# Side-chain replacements in a nanobody against an AraC/XylS-type protein

The target is an HTH araC/xylS-type domain-containing protein from Pseudomonadota: MIRFINCFRRRADVSPEEFRRHWSDPQFAALVERIVKATGAKRSTRNLSLQLPDINERLMQERGQEEPFDAVLEYWWDNARDLMAALGSPEGEKLLAEMRRLQESFVDFPRSRAFFTEAN

The starting nanobody, numbered sequentially along its chain, is: EVQLVESGGGLVQAGESLRLSCAASGSLSDDNLVGWYRQPPGKQREGVAAIFGEESAIYAESVKGRFAISKANAKNTVYLQMNSLRPEDTAVYYCKVFDRGKEYWGQGTQVTVSS

Folding the sequences together gives this model.
Amino acid sequence: MIRFINCFRRRADVSPEEFRRHWSDPQFAALVERIVKATGAKRSTRNLSLQLPDINERLMQERGQEEPFDAVLEYWWDNARDLMAALGSPEGEKLLAEMRRLQESFVDFPRSRAFFTEAN
Amino acid sequence: EVQLVESGGGLVQAGESLRLSCAASGSLSDDNLVGWYRQPPGKQREGVAAIFGEESAIYAESVKGRFAISKANAKNTVYLQMNSLRPEDTAVYYCKVFDRGKEYWGQGTQVTVSS
């Protein structure tokens, strides 16, 4: 099982409340479902980070970790090859571009991370 | 340039139905995202429903099972069917289209639900 994990940090000019409004916008959810259908993902999850300032500060100071991300989006597939082929297609390229355009107003892309994981 | 015109609002009694329409003029891609939003009196605008294609509809929890969003294939029109209306559904309703990185908003249509 392959997961695509995209960890988001909000833009500096976007408040946490404004970020949550974008995250919960029906248009964002509709685009996620379209991506699931187009790529054959088995599951998707969209999770906001809990606001735990005391715990977060302890982790940062005791472990030298940076601030937590604001949200996480995941897609799950049986294999990454099928995902890469779908995203490399004309339809896949269009969906990636549309998601980027939708996210530009509230996501700080340089401070966000995306990666694949594989279960052993 | 895309212009959106909402219609179908009005005054109704609780439990009744209304159908809102959003007609788009201008050039939209086939992959546009359409949503309905509402602004209750004295409150911030909130998302109600959105659709991508004919089968990928998303609803706010407060309207699930009562409202239905749909597209008219040949007319560049999106509908919001509102059933079992409640006084708390009273708001100005707006359609929004997101297409190729641009947002387009309609001017809004008033829905008033009396008890």

Nothing here is measured in a laboratory: every structure and every effect is a computed prediction.

1. The first mutant is F98Y, with the starting design as the reference. Phe98, in the binder's CDR3, lies against Arg101 and Leu102 of the target. The replacement is predicted to weaken affinity. The mutant has no reliably modelled binding position, so its contacts are unknown. Tyrosine differs only by a hydroxyl, which may be too bulky or too polar beside the target's leucine.

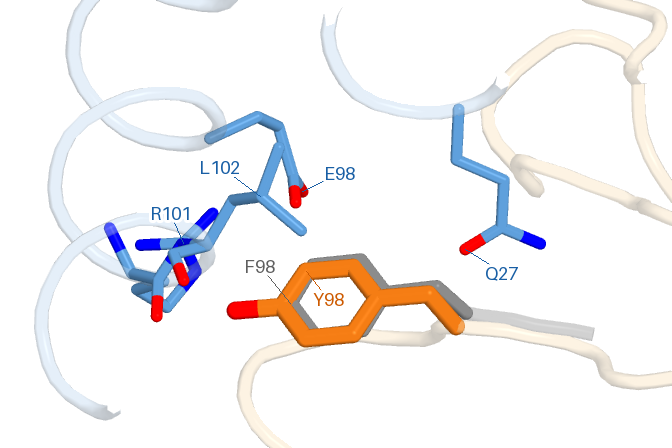
F98Y beside target Gln27, Glu98, Arg101 and Leu102, with the old side chain gray, the new one orange and the target's residues blue. Only one of the repeated predictions is pictured each time, with dashes for its possible hydrogen bonds; the discussion ignores those that don't recur across predictions.

2. K96E reverses a charge in CDR3. The binder's Lys96 forms a salt bridge with target Asp25 and hydrogen bonds with target Gln27. In predicted binding, the mutant is severely impaired, and no dependable complex emerges. Glutamate cannot donate a side-chain hydrogen bond and would face Asp25 with a like charge, so it probably fails with both partners.

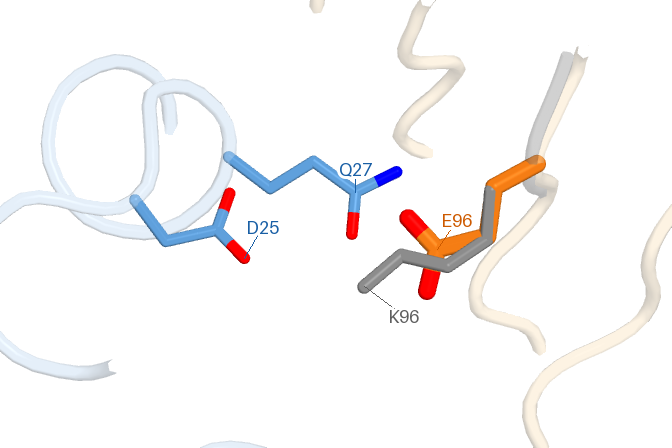
K96E laid onto the reference pose, with target Asp25 and Gln27.

3. F98D puts a small acid in place of the binder ring that rests on target Arg101 and Leu102. The mutant's computed binding trails far behind that of the reference, and its placement is uncertain. Although aspartate could in principle pair with the arginine, it gives up a broad nonpolar surface and brings negative charge near target Glu98. The ring's packing seems to matter more than a possible ion pair.

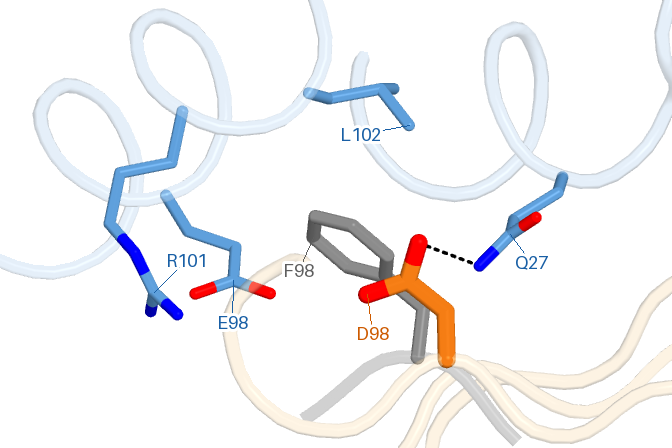
F98D with target Gln27, Glu98, Arg101 and Leu102.

4. I58L exchanges one isomer for another in CDR2, where the binder's Ile58 sits against Pro26, Ala29 and Ala30 of a target helix. The replacement is a large predicted loss for binding. No trustworthy pose is available to explain it. Leucine branches one carbon farther from the backbone, and that shape may fit poorly against these small helix residues.

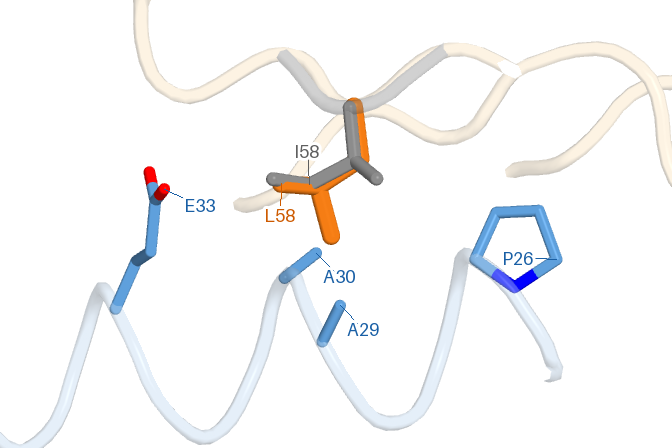
I58L laid onto the reference pose, with target Pro26, Ala29, Ala30 and Glu33.

5. L33Y alters CDR1. The binder's Leu33 touches target Gln27 and Leu31 and makes a backbone hydrogen bond with Gln27. Against the reference, the mutant likely loses on predicted binding. Its position on the target is unresolved, but a plausible reading is that a rigid aromatic ring needs more room than this site offers.

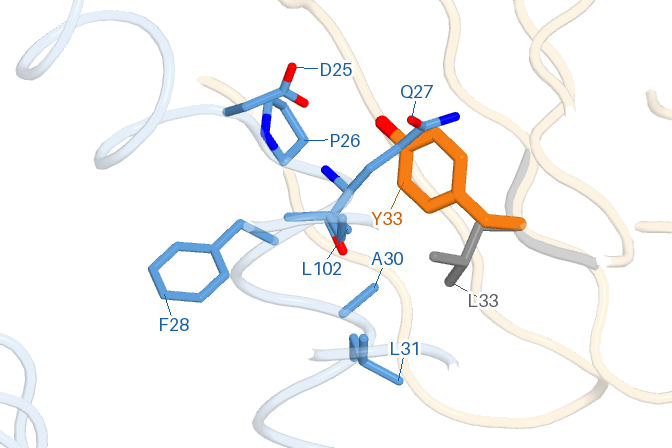
L33Y laid onto the reference pose, with nearby target residues including Gln27, Ala30, Leu31 and Leu102.

6. D31R replaces the binder's Asp31, a CDR1 residue that lies against target Lys94 and forms a salt bridge with it. Were the binder to take on this replacement, the expected result would be a large loss of binding. The modelling settles on no credible complex. Arginine presumably turns the attraction to Lys94 into repulsion.

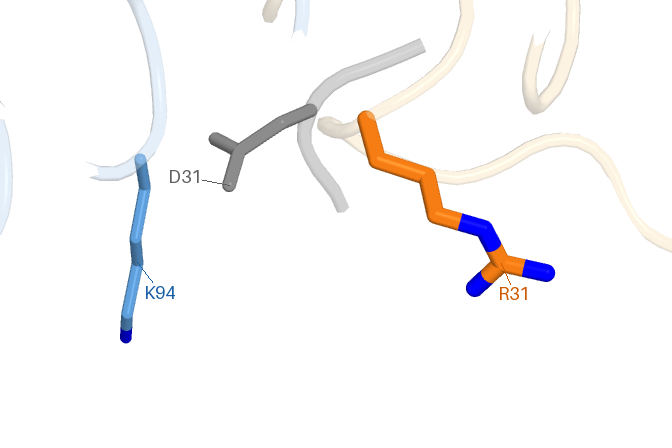
D31R with target Lys94.

7. S56Q lengthens a polar side chain in CDR2, where the binder's Ser56 only grazes target Ala30 and Lys37. Glutamine is predicted to lower affinity for the target, and the mutant cannot be placed with confidence. The serine's sparse contacts do not explain this result, although a small residue may suit the local shape of the loop.

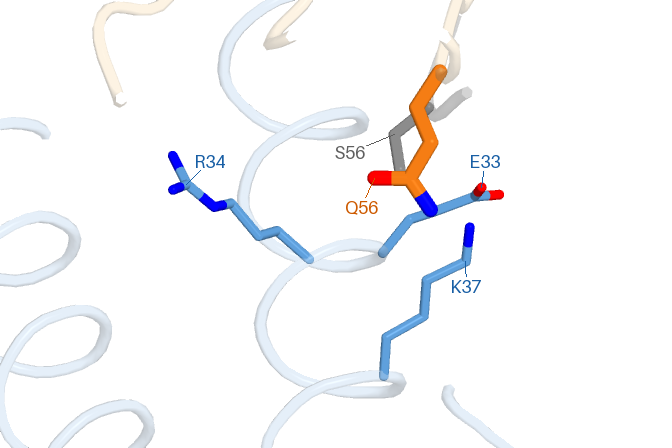
S56Q with target Glu33, Arg34 and Lys37.

8. L33N substitutes an amide of similar size for the binder's Leu33, which contacts target Gln27 and Leu31. Modelled binding is greatly improved, and the mutant becomes the reference. Asn33 gives up the contact with Leu31 but keeps the packing and backbone hydrogen bond with Gln27, and its side chain adds a hydrogen bond to the Gln27 backbone. The binder's Lys96 now packs against Gln27 too. The gain probably comes from a short polar group reaching a backbone partner that leucine cannot satisfy.

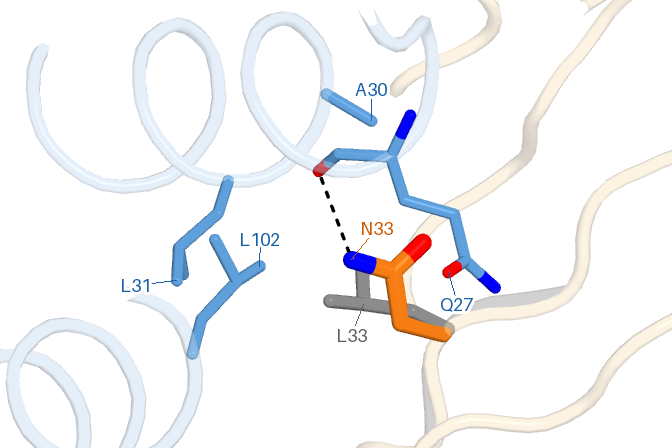
L33N with target Gln27, Ala30, Leu31 and Leu102.

9. N33D converts the binder's new amide, hydrogen-bonded to the backbone of target Gln27, into an acid. Predicted binding falls far below that of the reference, with no reliable pose. The two side chains have almost the same shape, which points to chemistry as the cause. Aspartate lacks the amide's hydrogen-bond donor and would carry a negative charge toward target Glu98.

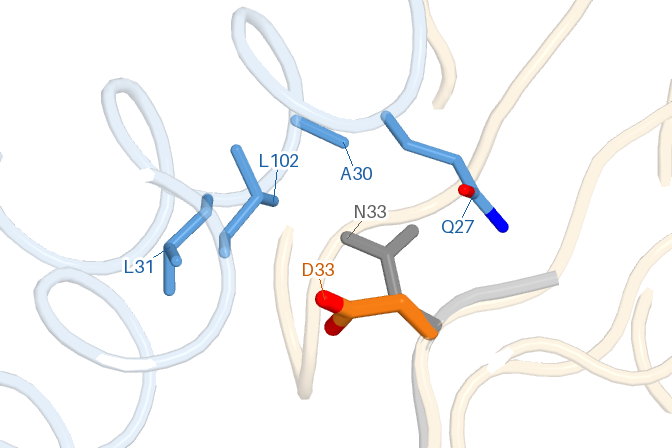
N33D laid onto the reference pose, with target Gln27, Ala30, Leu31 and Leu102.

10. I58K introduces a positive charge where the binder's Ile58 covers target Pro26, Ala29 and Ala30. It is a computed gain for binding, and the reference now carries L33N+I58K. Lys58 keeps all three contacts and also reaches target Glu33, forming a salt bridge. Its unbranched chain apparently supplies the packing while its tip finds the acid. Elsewhere, binder Asn33 gains a hydrogen bond to target Glu98, binder Phe52 meets that same glutamate, and framework Gln44 meets target Arg21. Binder Lys96 loses its backbone hydrogen bond with Gln27, and binder Phe98 leaves target Leu102, so the benefit may reflect a wider adjustment as well.

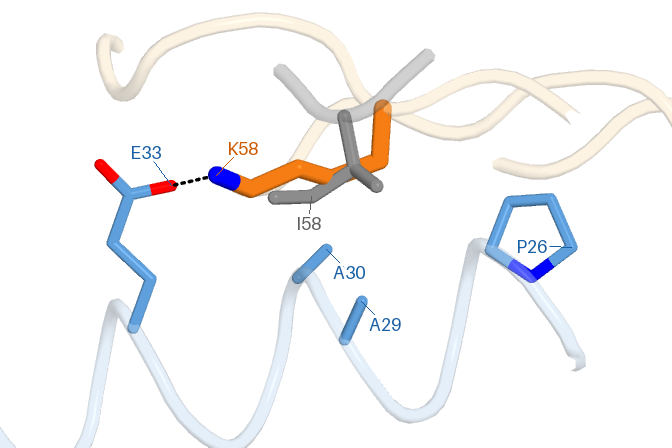
I58K with target Pro26, Ala29, Ala30 and Glu33.

11. K102G removes the side chain of the binder's Lys102, a CDR3 residue with no persistent target contact. In the predictions the mutant loses heavily to the reference and finds no well-defined position. Direct contacts offer no explanation. Glycine may loosen the loop that presents binder Lys96 and Phe98, or the lost positive charge may matter at a distance.

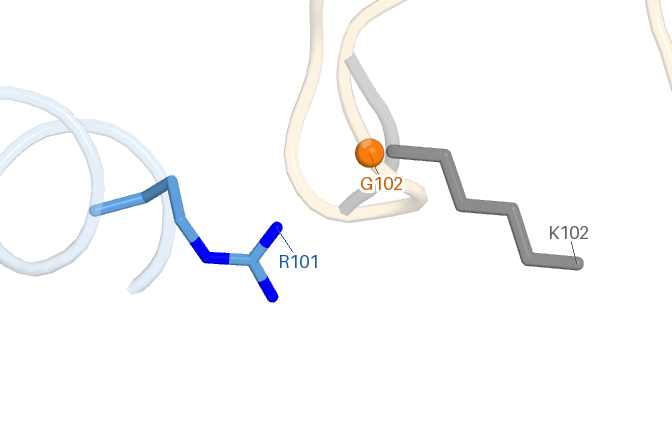
K102G laid onto the reference pose, with target Arg101.

12. E55H changes the binder's Glu55 in CDR2, which packs against target Lys37 and forms a salt bridge with it, but also lies near the like-charged target Glu33. With histidine here, no appreciable change in binding is expected, and the reference keeps its glutamate. His55 rests against target Arg34 and Lys37. Added packing and relief from repulsion may roughly repay the lost salt bridge.

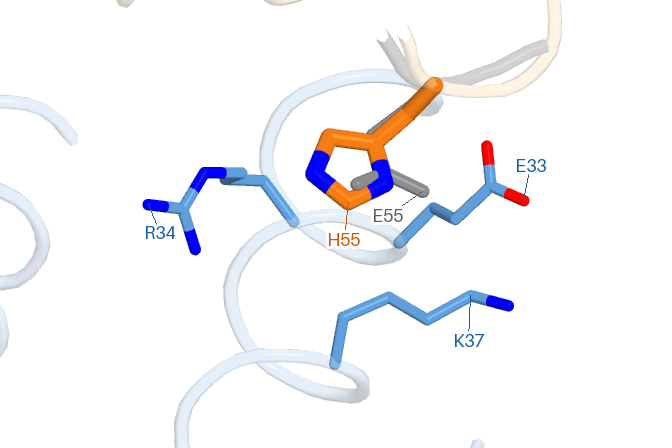
E55H with target Glu33, Arg34 and Lys37.

13. D31N neutralizes the binder's Asp31. In the current reference this residue forms salt bridges with target Arg34 and Lys94 and a backbone hydrogen bond with Lys94, while sitting close to target Glu91. The replacement weakens predicted affinity. Asn31 makes only a hydrogen bond to Glu91, and binder Glu55 picks up a salt bridge with Arg34. Pairing with two basic residues seems to be worth more than avoiding one nearby acid.

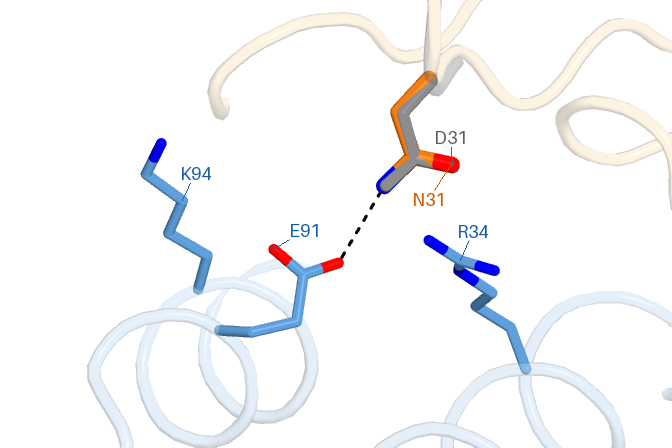
D31N with target Arg34, Glu91 and Lys94.

14. D31R is now made in the L33N+I58K background, where the binder's Asp31 pairs with both Arg34 and Lys94 of the target. The mutant is severely impaired in computed binding and again lacks a dependable pose. The series at this position is consistent with electrostatic control: an acid does best, a neutral amide worse and a base much worse.

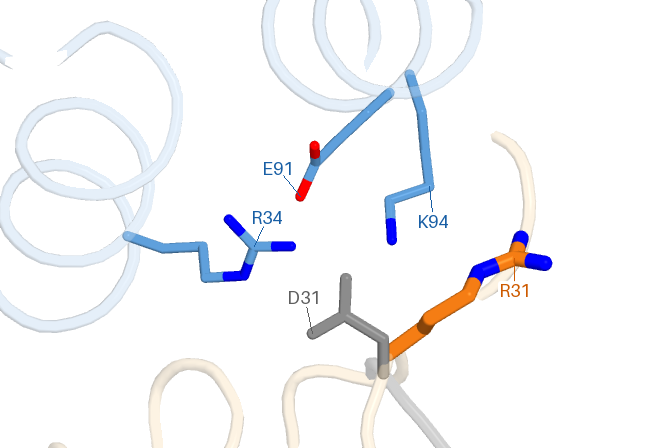
D31R laid onto the reference pose, with target Arg34, Glu91 and Lys94.

15. K96T shortens the binder's Lys96, which in this reference packs against target Gln27 and hydrogen-bonds to it. The mutant's predicted binding lags far behind, and its orientation is uncertain. Threonine is polar but probably too short to take over these contacts. Together with K96E, this suggests a need for lysine's reach, its positive donor tip, or both.

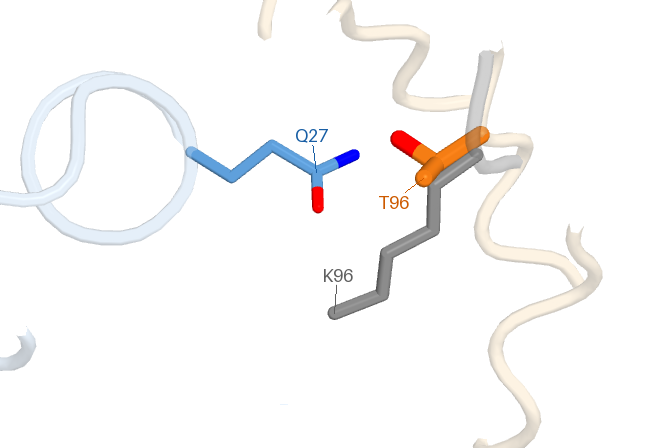
K96T laid onto the reference pose, with target Gln27.

16. V34K places a long, charged side chain in CDR1, at the binder's Val34, which only brushes target Gln27. The replacement is predicted to be about neutral for binding and is not carried forward. Lys34 makes the same marginal contact. This side chain seems to contribute little to the interface, even though it directly follows Asn33.

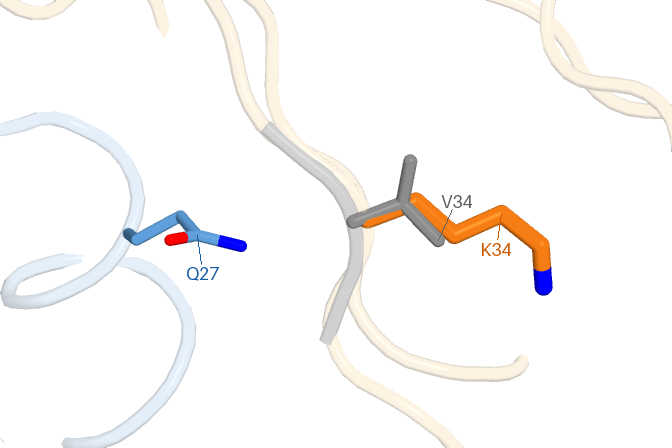
V34K with target Gln27.

17. F52I exchanges an aromatic ring in CDR2 for a branched aliphatic group. The binder's Phe52 lies against target Ala30, Leu31, Arg34, Leu95 and Glu98. Against the reference, the mutant likely loses by a wide margin in predicted binding, and no convincing complex is obtained. Hydrophobicity alone appears insufficient, perhaps because only a broad, flat ring spans the two helical stretches that meet here.

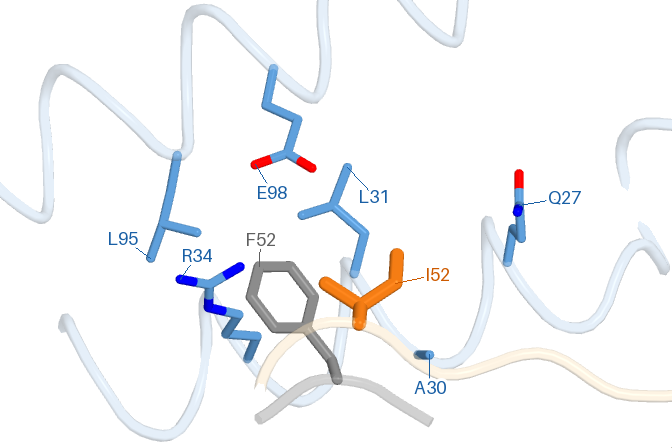
F52I with target Gln27, Ala30, Leu31, Arg34, Leu95 and Glu98.

18. N33Q adds one methylene to the binder's Asn33, which hydrogen-bonds with target Gln27 and Glu98. Adopting it would bring a large loss of modelled binding. Gln33 still touches Gln27 but makes none of the hydrogen bonds. Binder Asp31 also loses its salt bridge with target Arg34, and binder Phe52 loses contact with target Ala30 and Glu98. The longer chain probably overshoots its partners and disturbs the neighbouring fit.

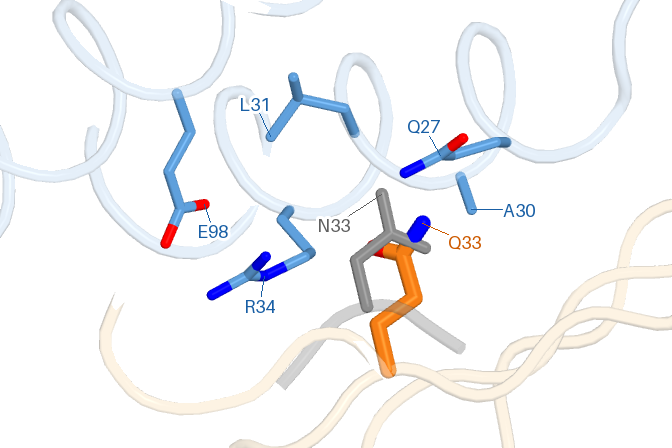
N33Q with target Gln27, Ala30, Leu31, Arg34 and Glu98.

19. F52A trims the binder's Phe52 to a methyl group, removing the ring that touches target Ala30, Leu31, Arg34, Leu95 and Glu98. The replacement is predicted to reduce affinity. Ala52 retains only Ala30 and Arg34, so lost packing is the likely cause. The penalty is smaller than with isoleucine, which suggests that an ill-fitting shape can cost more than an empty space.

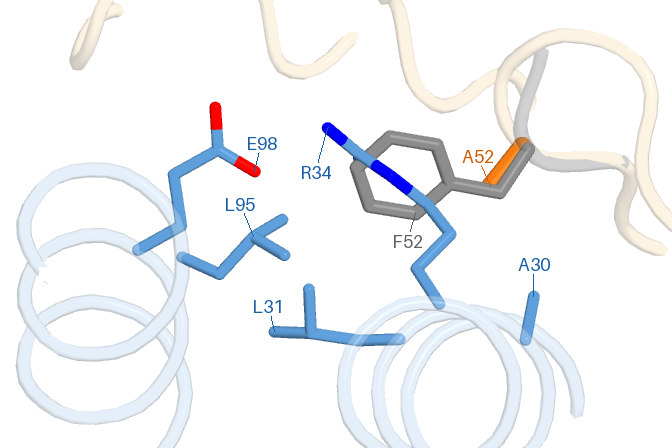
F52A with target Ala30, Leu31, Arg34, Leu95 and Glu98.

The best design overall is L33N+I58K, which has a confidently modelled interface and is predicted to bind far better than the starting nanobody.

Its sequence is: EVQLVESGGGLVQAGESLRLSCAASGSLSDDNNVGWYRQPPGKQREGVAAIFGEESAKYAESVKGRFAISKANAKNTVYLQMNSLRPEDTAVYYCKVFDRGKEYWGQGTQVTVSS

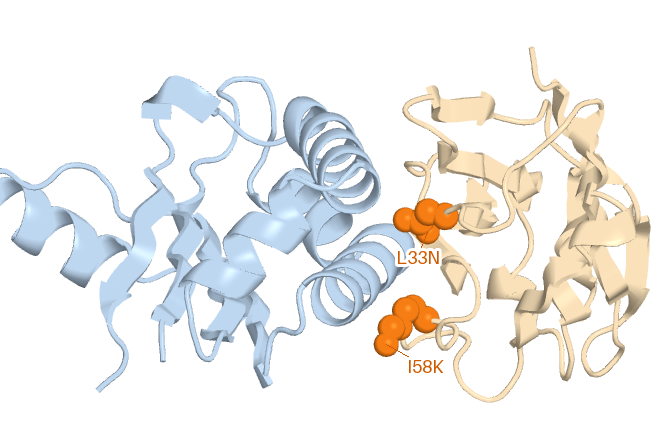
The whole final complex, with the target pale blue, the binder pale orange and the side chains that differ from the start as orange spheres.

The predictions favor a binder that surrounds target Gln27 with well-placed polar groups. Binder position 33 does best with asparagine, a short, neutral amide that reaches the Gln27 backbone and target Glu98, while position 96 favors lysine. Binder Tyr37 and Ala50 also contact this region, although neither is varied here.

Around that centre, the predictions favor phenylalanine at binder position 52, across target Ala30, Leu31, Arg34 and Leu95, and at position 98, against target Arg101. They also favor complementary charges: aspartate at binder position 31 for target Arg34 and Lys94, and lysine at position 58, whose chain covers target Pro26, Ala29 and Ala30 and whose tip meets target Glu33. Binder positions 34 and 55 tolerate the replacements tried.

The changes to avoid in the binder are removing or reversing the charge at 31 or 96, putting an acid or a longer side chain at 33, altering either ring, and placing leucine at 58. Ser56 and Lys102 are also best retained, since even residues with little direct contact can matter to predicted binding.